Redesigning a nanobody against a PqqD family protein, one step at a time

The target is a bacterial PqqD family protein: MEQYPLKSKDTAHRTLGEEAVVVNFQSSFFYHLNPVGTFIWEHCDGEHTVAQIAAALTAEYQVTTQEAAQDCRQFIGELVTEGLLNWRSPRES
The binder is a nanobody, numbered sequentially along the chain as shown, and this is the starting design: QVQLVESGGGLVQSGDSLRLSCTASGRIFSTYNMGWYRQAPGKRRELVADINTGGGTNYADSVKGRFTISRDNTKDTVYLQMNSLKPEDTAVYYCNAGHTFAYEDYWGKGTQVTVSS

Predicted structure:
């Protein structure tokens, strides 16, 4: 089953230019994302799979290695673990 | 959020070996790219070696073949094995933790390595 990362309701975030700051309200955990991290974050809207986000990343930044896609998956997993993202529930209606 | 503590520096003679350790405290060591930098008096800080989250390594030309970086995610520790030390390796060695996607850049206070001729 393909997974769609979605910004958590427990998250505050603000993007200025190419950089986002994201904070989990419950833990106060935060990241100040660089432009590449922000690109990934902006695609975590519940409408892109992890694979689609990785593909978009390689197209935008001309990173074609397996390692770049792997790093993207790991980063999204981190954000889920830290409560900044959730996996979208399967669409039924 | 991450604190880095280096150890293992000291005074040694040319040709000797030393092993530096850098232990991280805080969240999620395994998600950081780790590196060793050094700074000699009057010189700019330079990259010595780094190791990414997947275990891929990179070395400065001046240390390639003599130094080895490794990481142990179970101990939250990165190592620098320094063999065949030369007086030119004399510097303060700093541990660095960086994130590929965020401005999470942490530095240790450094450990002195002195190689006498």
């Amino acid at each position: 089953m393909e997974q769609y990362p979605l910004k958590s309701k427990d998250t505050a975030h603000r993007t200025l230019g190419e950089e986002a700051v994201v904070v989990n309200f419950q833990s106060s955990f935060f990241y100040h994302l660089n432009p590449v991290g922000t690109f990934i974050w902006e695609h975590c809207d519940g409408e892109h799979t992890v694979a689609q986000i990785a593909a978009a990343l390689t197209a935008e930044y001309q990173v074609t290695t397996q390692e770049a896609a792997q790093d993207c998956r790991q980063f999204i997993g981190e954000l889920v673990t830290e409560g900044l993202l959730n996996w979208r529930s399967p669409r039924e209606s | 959020q991450v604190q880095l503590v280096e150890s293992g520096g000291g005074l040694v003679q040319s040709g000797d070996s030393l092993r530096l350790s850098c232990t991280a405290s805080g969240r999620i060591f395994s998600t950081y790219n780790m590196g060793w930098y050094r700074q000699a008096p009057g010189k700019r800080r330079e990259l010595v070696a780094d190791i990414n989250t997947g275990g891929g390594t990179n070395y400065a030309d001046s240390v390639k073949g003599r130094f080895t970086i490794s990481r142990d995610n179970t101990k939250d520790t990165v190592y620098l094995q320094m063999n065949s030390l030369k007086p030119e390796d004399t510097a303060v060695y700093y541990c660095n933790a960086g994130h590929t996607f965020a401005y999470e850049d942490y530095w240790g206070k450094g450990t002195q390595v002195t190689v006498s001729s």
Structures and binding effects here are all computed predictions, and none should be taken as a laboratory result.

Step 1 makes three replacements in the binder's CDR3 loop: p.Thr100Ala, p.Phe101Val and p.Ala102Ser. Binder against the target, this is predicted to be a large regression from the baseline, which remains the starting design. There, binder Phe101 lies against target Val36, Gly37, Ile40, Asp71 and Phe75 and shares a backbone-to-backbone hydrogen bond with Asn34. The backbone of Thr100 also bonds to Asn34, while Ala102 touches target Tyr31 and Leu33. The variant's modelled complex is too uncertain to read contacts from. One plausible reason is that valine, being smaller, covers less of the mostly nonpolar patch under Phe101, though the three replacements can't be separated.

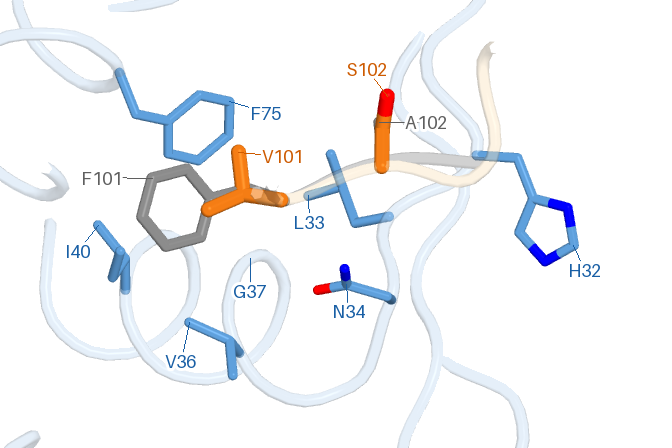
Close-up of p.Phe101Val and p.Ala102Ser, old side chains gray and new ones orange, with target residues including Leu33, Asn34, Val36 and Phe75 in blue. Only one of the repeated predictions is pictured each time, with dashes for its possible hydrogen bonds; the discussion ignores those that don't recur across predictions.

Step 2 stays in CDR3 with p.His99Leu, p.Phe101Lys and p.Tyr103Phe. The interaction between the target and this variant is predicted to suffer badly, so the baseline stands. In the baseline, binder His99 rests on target Phe75 and hydrogen-bonds to Glu78, and Tyr103 hydrogen-bonds to Glu19 while touching Glu19, His32, Leu33 and Asn34. No dependable pose emerges for the variant. Lysine probably suits position 101 poorly, since it brings a charge to a largely nonpolar patch, but the other two replacements may contribute.

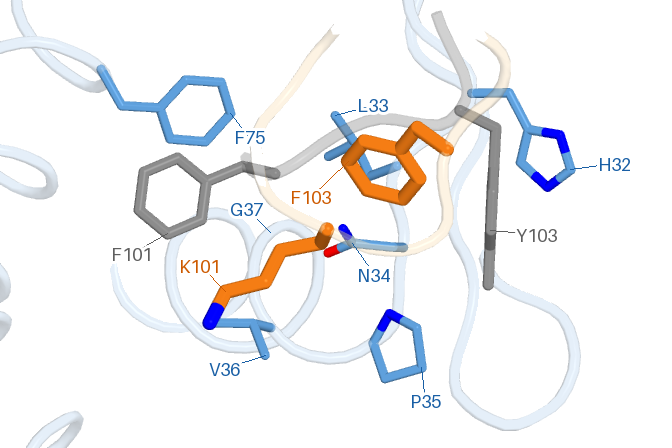
Close-up of p.Tyr103Phe and p.Phe101Lys, with the variant laid onto the earlier design's pose and target residues including His32, Leu33, Val36 and Phe75 shown.

Step 3 combines p.His99Val, p.Phe101Ser and p.Ala102Phe, again in CDR3. Looking at the trio, the predicted binding verdict is strongly unfavorable, and none of it is kept. The baseline contacts at stake are those of His99 with Phe75 and Glu78, of Phe101 with its nonpolar patch, and of Ala102 with Tyr31 and Leu33. The model can't place the variant with confidence, so what replaces them is unknown. Serine is small and polar, which likely makes it a weak substitute for Phe101.

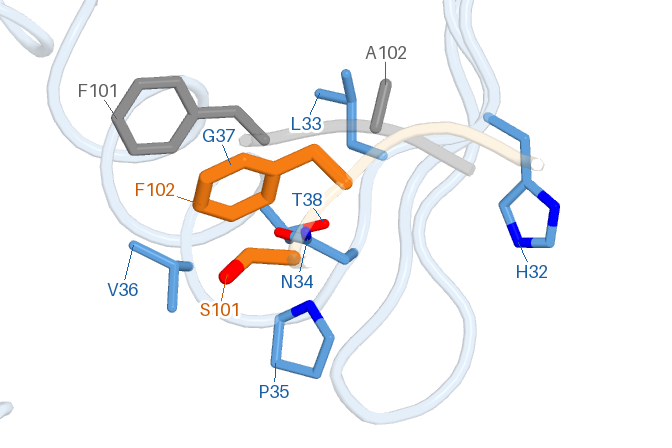
Close-up of p.Ala102Phe and p.Phe101Ser, with the variant laid onto the earlier design's pose and target residues including Leu33, Asn34, Val36 and Gly37 shown.

Step 4 pairs p.Ser30Ala in CDR1 with p.Thr100Asn and p.Ala102Val in CDR3. With these replacements, the binder is predicted to bind the target about as before, and the baseline is left unchanged. Asn100 keeps the backbone hydrogen bond to target Asn34 and adds one to Asp71. Val102 still touches Tyr31 and Leu33. Against that, Ala30 gives up a marginal contact with Gln74, and binder Glu104 comes away from Tyr31. Small gains and losses may simply cancel.

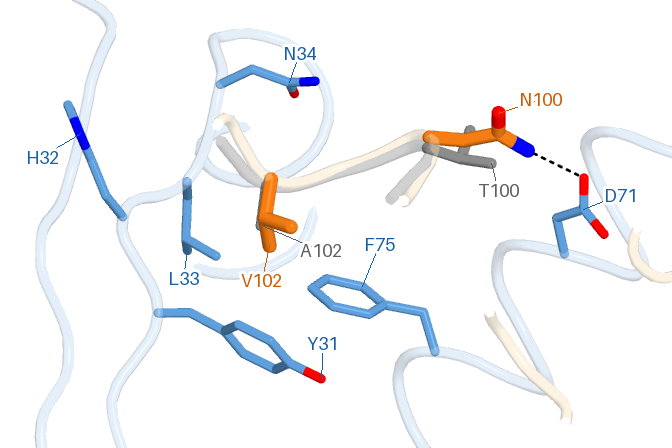
Close-up of p.Ala102Val and p.Thr100Asn, with target residues including Tyr31, Leu33, Asn34 and Asp71 shown.

Step 5 brings p.Thr31Leu in CDR1, p.Thr53Ser in CDR2 and p.Thr100Lys in CDR3. Together, these mutations are predicted to boost affinity for the target by a large margin, and all three are carried forward into a new baseline. Thr31 hydrogen-bonded to target Glu78; Leu31 gives that up but spreads over Gln74, Phe75 and Glu78. Lys100 keeps the backbone bond to Asn34 and forms a salt bridge with Asp71. Thr53 only grazed Asp71 and Gln74, and Ser53 has no lasting contact. Elsewhere, Ser30 gains a hydrogen bond to Gln74, while Gln1, Ile28 and Glu104 lose contacts with Phe29, Glu82 and Tyr31. The opposite charges of Lys100 and Asp71 probably help, though the step doesn't isolate them.

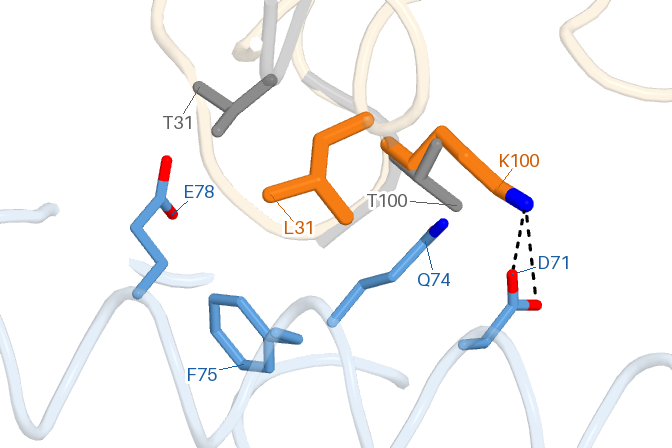
Close-up of p.Thr31Leu and p.Thr100Lys, with target residues Asp71, Gln74, Phe75 and Glu78 shown.

Step 6 introduces p.Ser30Leu and p.Tyr32Leu in CDR1 and p.Ala102Met in CDR3. Binder against the target, this is a predicted improvement on the baseline, and all three replacements are carried forward. Leu30 swaps a hydrogen bond with target Gln74 for side-chain contact with it. Met102 still touches Leu33 but reaches Phe75 in place of Tyr31. Position 32 has no lasting target contact before or after. Nearby, binder Ile28 gains contact with Glu78 and a backbone hydrogen bond to it. Methionine's larger nonpolar side chain may suit Leu33 and Phe75, but the credit can't be divided.

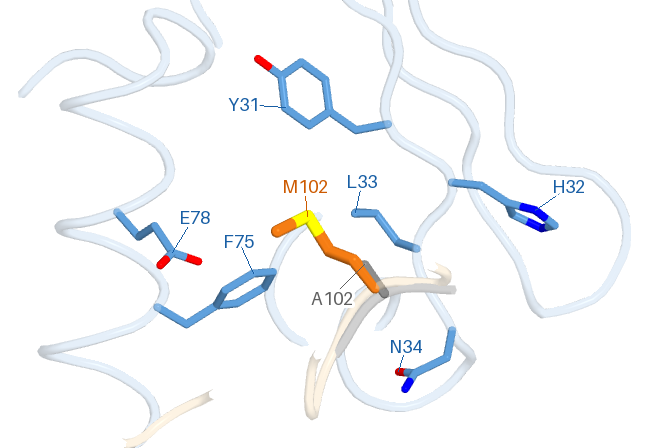
Close-up of p.Ala102Met, with target residues including Tyr31, Leu33, Phe75 and Glu78 shown.

Step 7 tries p.Leu30Val and p.Leu31Phe in CDR1 with p.Tyr103Asp in CDR3. The interaction between the target and this variant is predicted to suffer, and the baseline stays. Val30 only grazes Gln74, while Phe31 holds Gln74 and Phe75 and adds Asp71. Asp103 keeps the backbone pairing with His32 and touches His32 and Asn34, but loses Leu33 and the hydrogen bond to Glu19. It also sets one negative charge near another, a likely penalty.

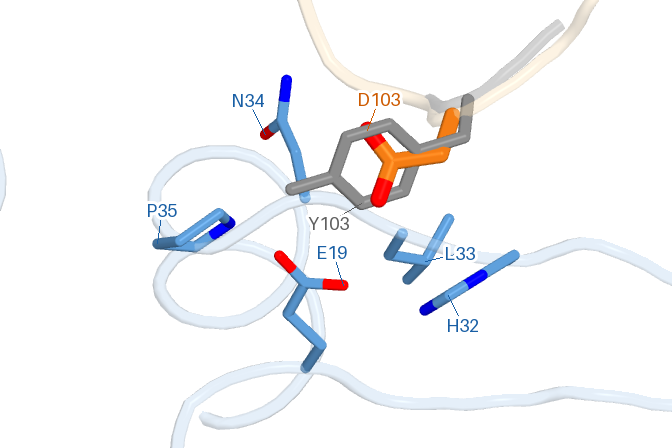
Close-up of p.Tyr103Asp, with target residues Glu19, His32, Leu33, Asn34 and Pro35 shown.

Step 8 makes p.Arg27Gly and p.Leu30Met in CDR1 and p.Glu104Trp in CDR3. Looking at the three together, the predicted binding verdict is unfavorable, and they are dropped. In the baseline, binder Arg27 touches target Glu78 and forms a salt bridge with Glu82; Gly27 has no lasting contact. Met30 remains on Gln74, Trp104 gains Tyr31, and His99 gains contact with Glu78, while Ile28 loses its backbone bond there. Losing the positive charge opposite Glu82 is a reasonable suspect.

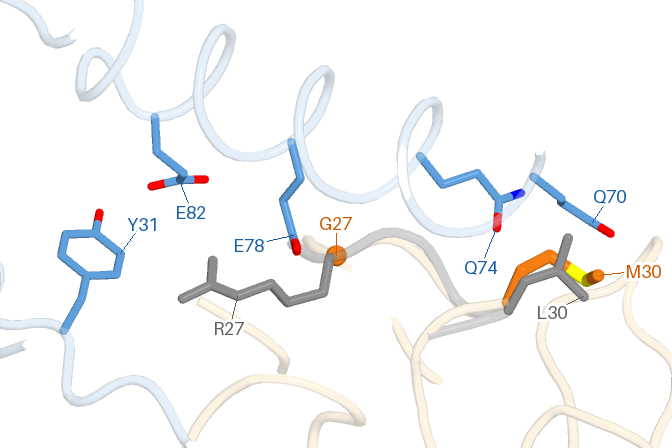
Close-up of p.Leu30Met and p.Arg27Gly, with target residues including Tyr31, Gln74, Glu78 and Glu82 shown.

Step 9 combines p.Leu30Ser and p.Leu31His in CDR1 with p.Tyr103His in CDR3. With them, the binder may well bind the target far less avidly, according to the model, so the baseline holds. Ser30 leaves Gln74 for hydrogen bonds to Glu78. His31 hydrogen-bonds to Gln74 and touches Asp71, but loses Phe75. His103 keeps its bonds to Glu19 and His32 but loses Leu33. Around them, Arg27 shifts from Glu78 to target Phe29, the binder's own Phe29 reaches Glu82, and Ile28 loses Gln74 and its backbone bond to Glu78. The new polar contacts may not repay the lost nonpolar ones.

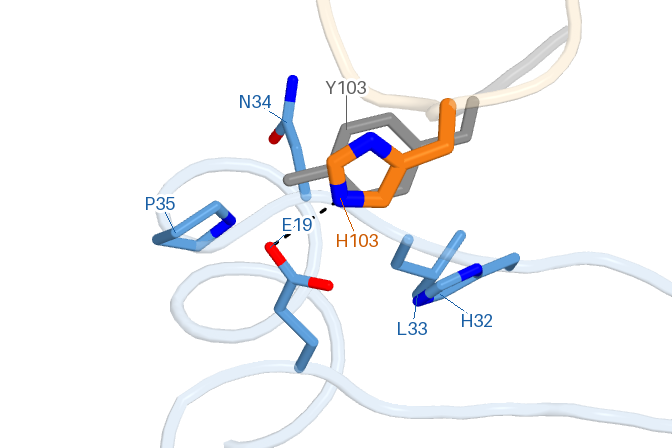
Close-up of p.Tyr103His, with target residues Glu19, His32, Leu33, Asn34 and Pro35 shown.

Step 10 returns to CDR3 with p.Lys100Ile, p.Phe101Ile and p.Tyr103Glu. The combined mutation is predicted to compromise affinity for the target severely, and the baseline is kept. There, Lys100 forms salt bridges with both Glu67 and Asp71, beside the contacts of Phe101 and Tyr103. The variant yields no trustworthy pose to compare. Isoleucine can't replace lysine's charge, which probably matters here, though either neighbor could be as much to blame.

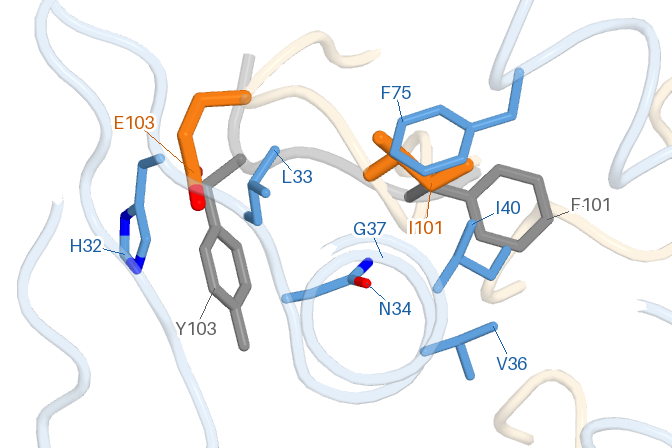
Close-up of p.Phe101Ile and p.Tyr103Glu, with target residues including His32, Leu33, Ile40 and Phe75 shown.

Step 11 puts aromatic residues at three positions: p.Leu30Phe and p.Leu31Tyr in CDR1 and p.Tyr103Trp in CDR3. Binder against the target, this is a large predicted regression from the baseline, which stays. Phe30 moves from Gln74 to Glu78, adding a backbone hydrogen bond. Tyr31 keeps Gln74 and Phe75, touches Asp71, and gains hydrogen bonds to Gln70, Asp71, Gln74 and Glu78. Trp103 retains the bond to Glu19 and adds Pro35, but loses Leu33. Arg27 trades Glu78 for target Phe29, and Ile28 loses Gln74 and its backbone bond. On balance, these contacts don't explain so large a drop.

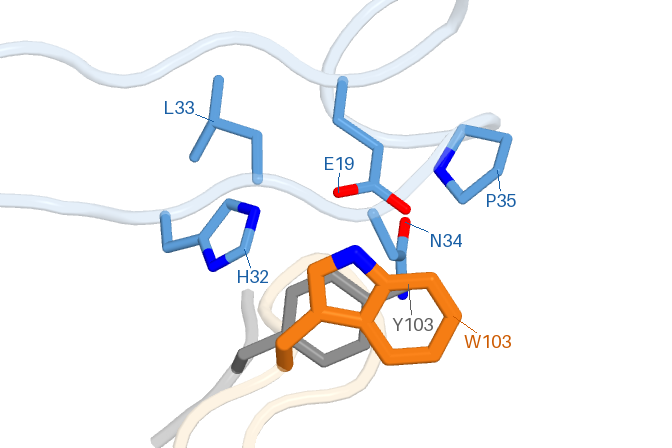
Close-up of p.Tyr103Trp, with target residues Glu19, His32, Leu33, Asn34 and Pro35 shown.

Step 12 makes p.Gly26Ala and p.Arg27Tyr in CDR1 and p.Phe101Asn in CDR3. The interaction between the target and this variant is predicted to suffer heavily, and nothing is carried forward. Gly26 merely grazes target Glu82 in the baseline, whereas Arg27 and Phe101 hold the salt bridge and the nonpolar patch. The variant's placement is too doubtful to show what survives. Asparagine's polarity is probably a handicap at 101, with the loss of Arg27 a second candidate.

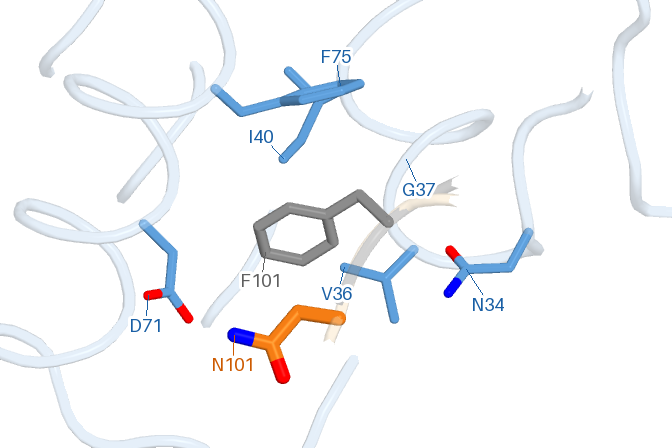
Close-up of p.Phe101Asn, with target residues including Asn34, Val36, Ile40 and Phe75 shown.

Step 13 joins p.Ile28Thr in CDR1 to p.Lys100Tyr and p.Met102Leu in CDR3. Looking at this set, the predicted binding verdict is strongly unfavorable, and the baseline remains. Thr28 loses all of Ile28's lasting contacts with Gln74 and Glu78. Tyr100 keeps the backbone bond to Asn34 and touches Asp71, but both salt bridges are gone. Leu102 still covers Leu33 and Phe75. Arg27 moves from Glu78 to target Tyr31, while Leu31 gains Glu78 and Tyr103 gains Pro35. The missing charge at 100 likely contributes.

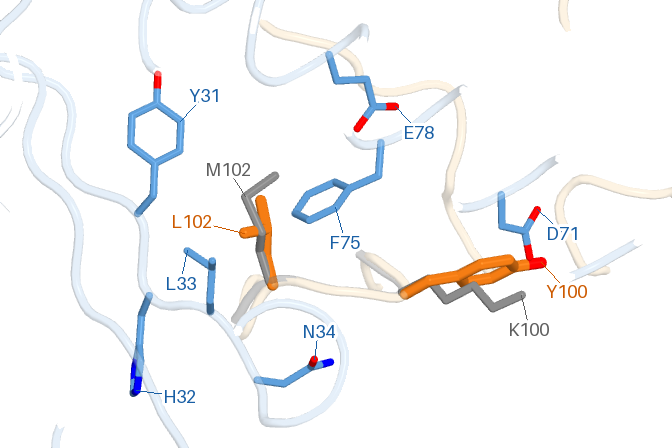
Close-up of p.Met102Leu and p.Lys100Tyr, with target residues including Leu33, Asn34, Asp71 and Phe75 shown.

Step 14 brings p.Arg27Met and p.Leu30Tyr in CDR1 and p.Phe101His in CDR3. With these, the binder may well bind the target far less avidly, the model suggests, and the baseline is unchanged. Met27 touches Tyr31 and Glu78 but can't keep the salt bridge with Glu82. Tyr30 covers Gln70 as well as Gln74. His101 keeps the backbone pairing and most of the patch, losing Ile40 and gaining a hydrogen bond to Asp71. Lys100 loses Glu67, and Glu104 picks up His32. Lost charge pairing is a likely factor, not a proven one.

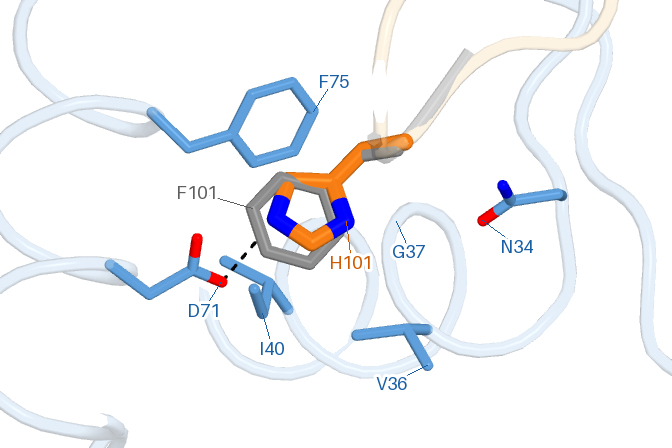
Close-up of p.Phe101His, with target residues including Asn34, Val36, Ile40 and Asp71 shown.

Step 15 makes p.Arg27Lys and p.Leu30Ile in CDR1 and p.Phe101Ile in CDR3. This combination is predicted to compromise affinity for the target greatly, so the baseline stays. Lys27 preserves the salt bridge with Glu82 but not the contact with Glu78, and Ile30 covers Gln70 and Gln74. Ile101 keeps its backbone pairing with Asn34, yet of the patch only Phe75 remains. Leu31 gains Asp71, and Met102 loses Leu33. The shrunken contact at 101 is the likeliest cause.

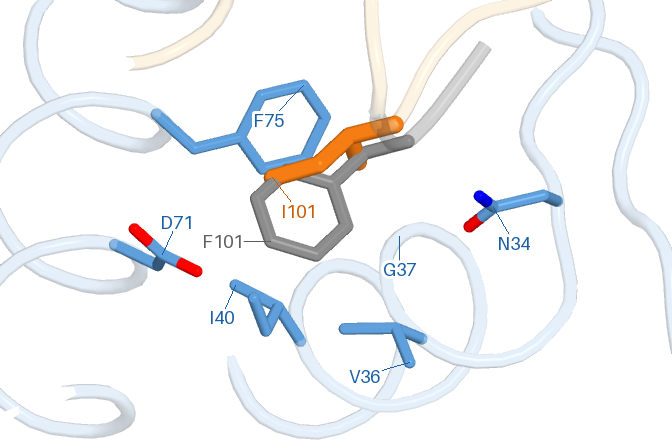
Close-up of p.Phe101Ile, with target residues including Asn34, Val36, Ile40 and Phe75 shown.

Step 16 combines p.Ile28Thr and p.Leu30Ser in CDR1 with p.Phe101Leu in CDR3. Binder against the target, the prediction is essentially no change from the baseline, which is retained. Thr28 keeps Ile28's contacts and adds a hydrogen bond to Glu78. Ser30 hydrogen-bonds to Gln74. Leu101 holds the backbone pairing, Val36, Gly37 and Phe75, losing Ile40 and Asp71, while Leu31 gains Asp71. Leucine is still nonpolar and fairly large, which may be why it passes here.

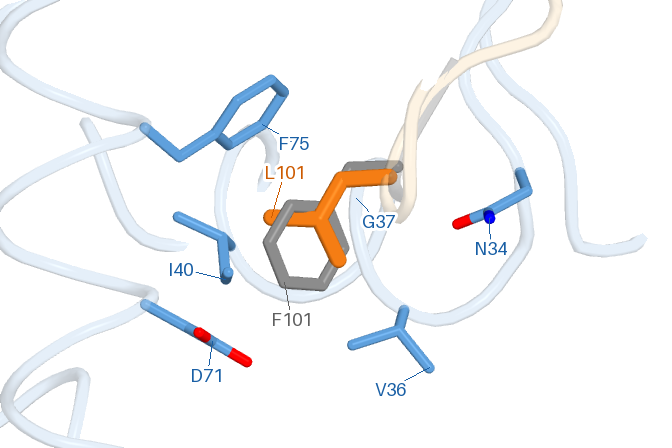
Close-up of p.Phe101Leu, with target residues including Asn34, Val36, Gly37 and Phe75 shown.

Step 17 makes p.Arg27Ser in CDR1 and p.Lys100Leu and p.Tyr103Thr in CDR3. The interaction between the target and this variant is predicted to suffer, and the baseline stands. Ser27 hydrogen-bonds to Glu78 but loses Glu82. Leu100 keeps only the backbone bond to Asn34. Thr103 retains its pairing with His32 but loses Glu19, Leu33 and Asn34. Gln1 gains a bond to the backbone of target Phe30, Leu31 gains Asp71, and Met102 loses Phe75. Two positive charges vanish opposite an acidic surface, a probable cost.

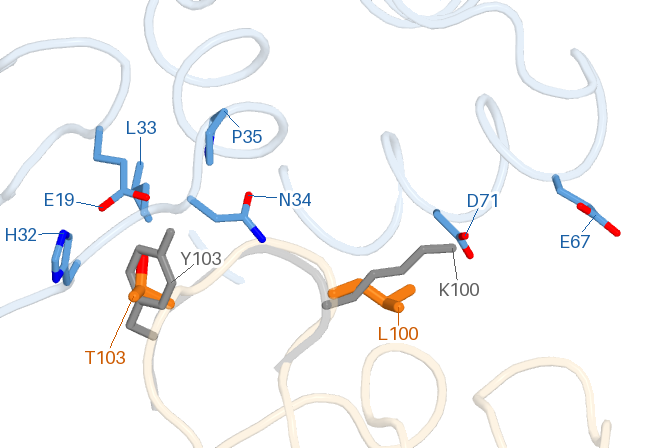
Close-up of p.Tyr103Thr and p.Lys100Leu, with target residues including Glu19, His32, Glu67 and Asp71 shown.

The overall best is the design reached at step 6, with Leu30, Leu31, Leu32, Ser53, Lys100 and Met102, and its predicted binding is far stronger than the starting design's: QVQLVESGGGLVQSGDSLRLSCTASGRIFLLLNMGWYRQAPGKRRELVADINSGGGTNYADSVKGRFTISRDNTKDTVYLQMNSLKPEDTAVYYCNAGHKFMYEDYWGKGTQVTVSS

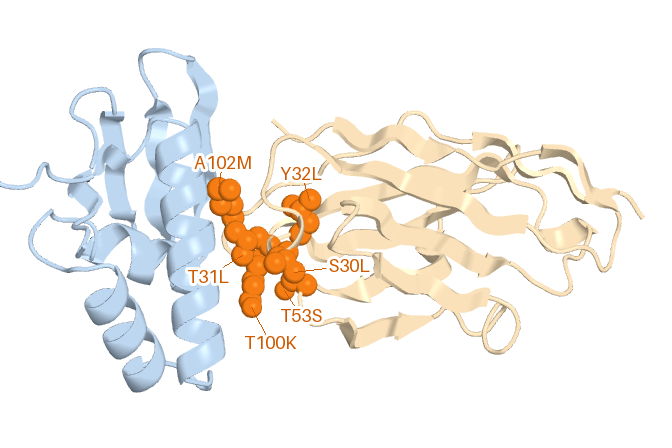
The whole final complex, with the target pale blue, the binder pale orange, and the side chains that differ from the start as orange spheres.

What does this target want from a binder? The predictions favor a large nonpolar side chain at 101, facing Val36, Gly37, Ile40 and Phe75. Phenylalanine is the safest choice and leucine passes once, while every set with valine, isoleucine, serine, asparagine, histidine or lysine there does much worse. They favor tyrosine at 103, near Glu19 and Leu33: all six alternatives sit in losing sets, and a negative charge looks especially unwise.

The acidic residues Glu67, Asp71 and Glu82 appear to reward positive charge, from lysine at 100 and arginine at 27. Asparagine at 100 is neutral in the earlier background, but uncharged nonpolar or aromatic residues there appear only in losing sets. Leucine at 31 and methionine at 102 belong to the improving sets and suit the surface around Phe75. His99 is best left alone, since both sets that change it fail. Position 30 looks more forgiving, as alanine and serine each appear in a neutral set.

Nearly all of this comes from replacements made in threes, so each position's share remains an inference. The predictions favor keeping Phe101, Tyr103, Lys100 and Arg27 together, and avoiding polar or small residues at 101 and lost positive charge opposite the acidic residues.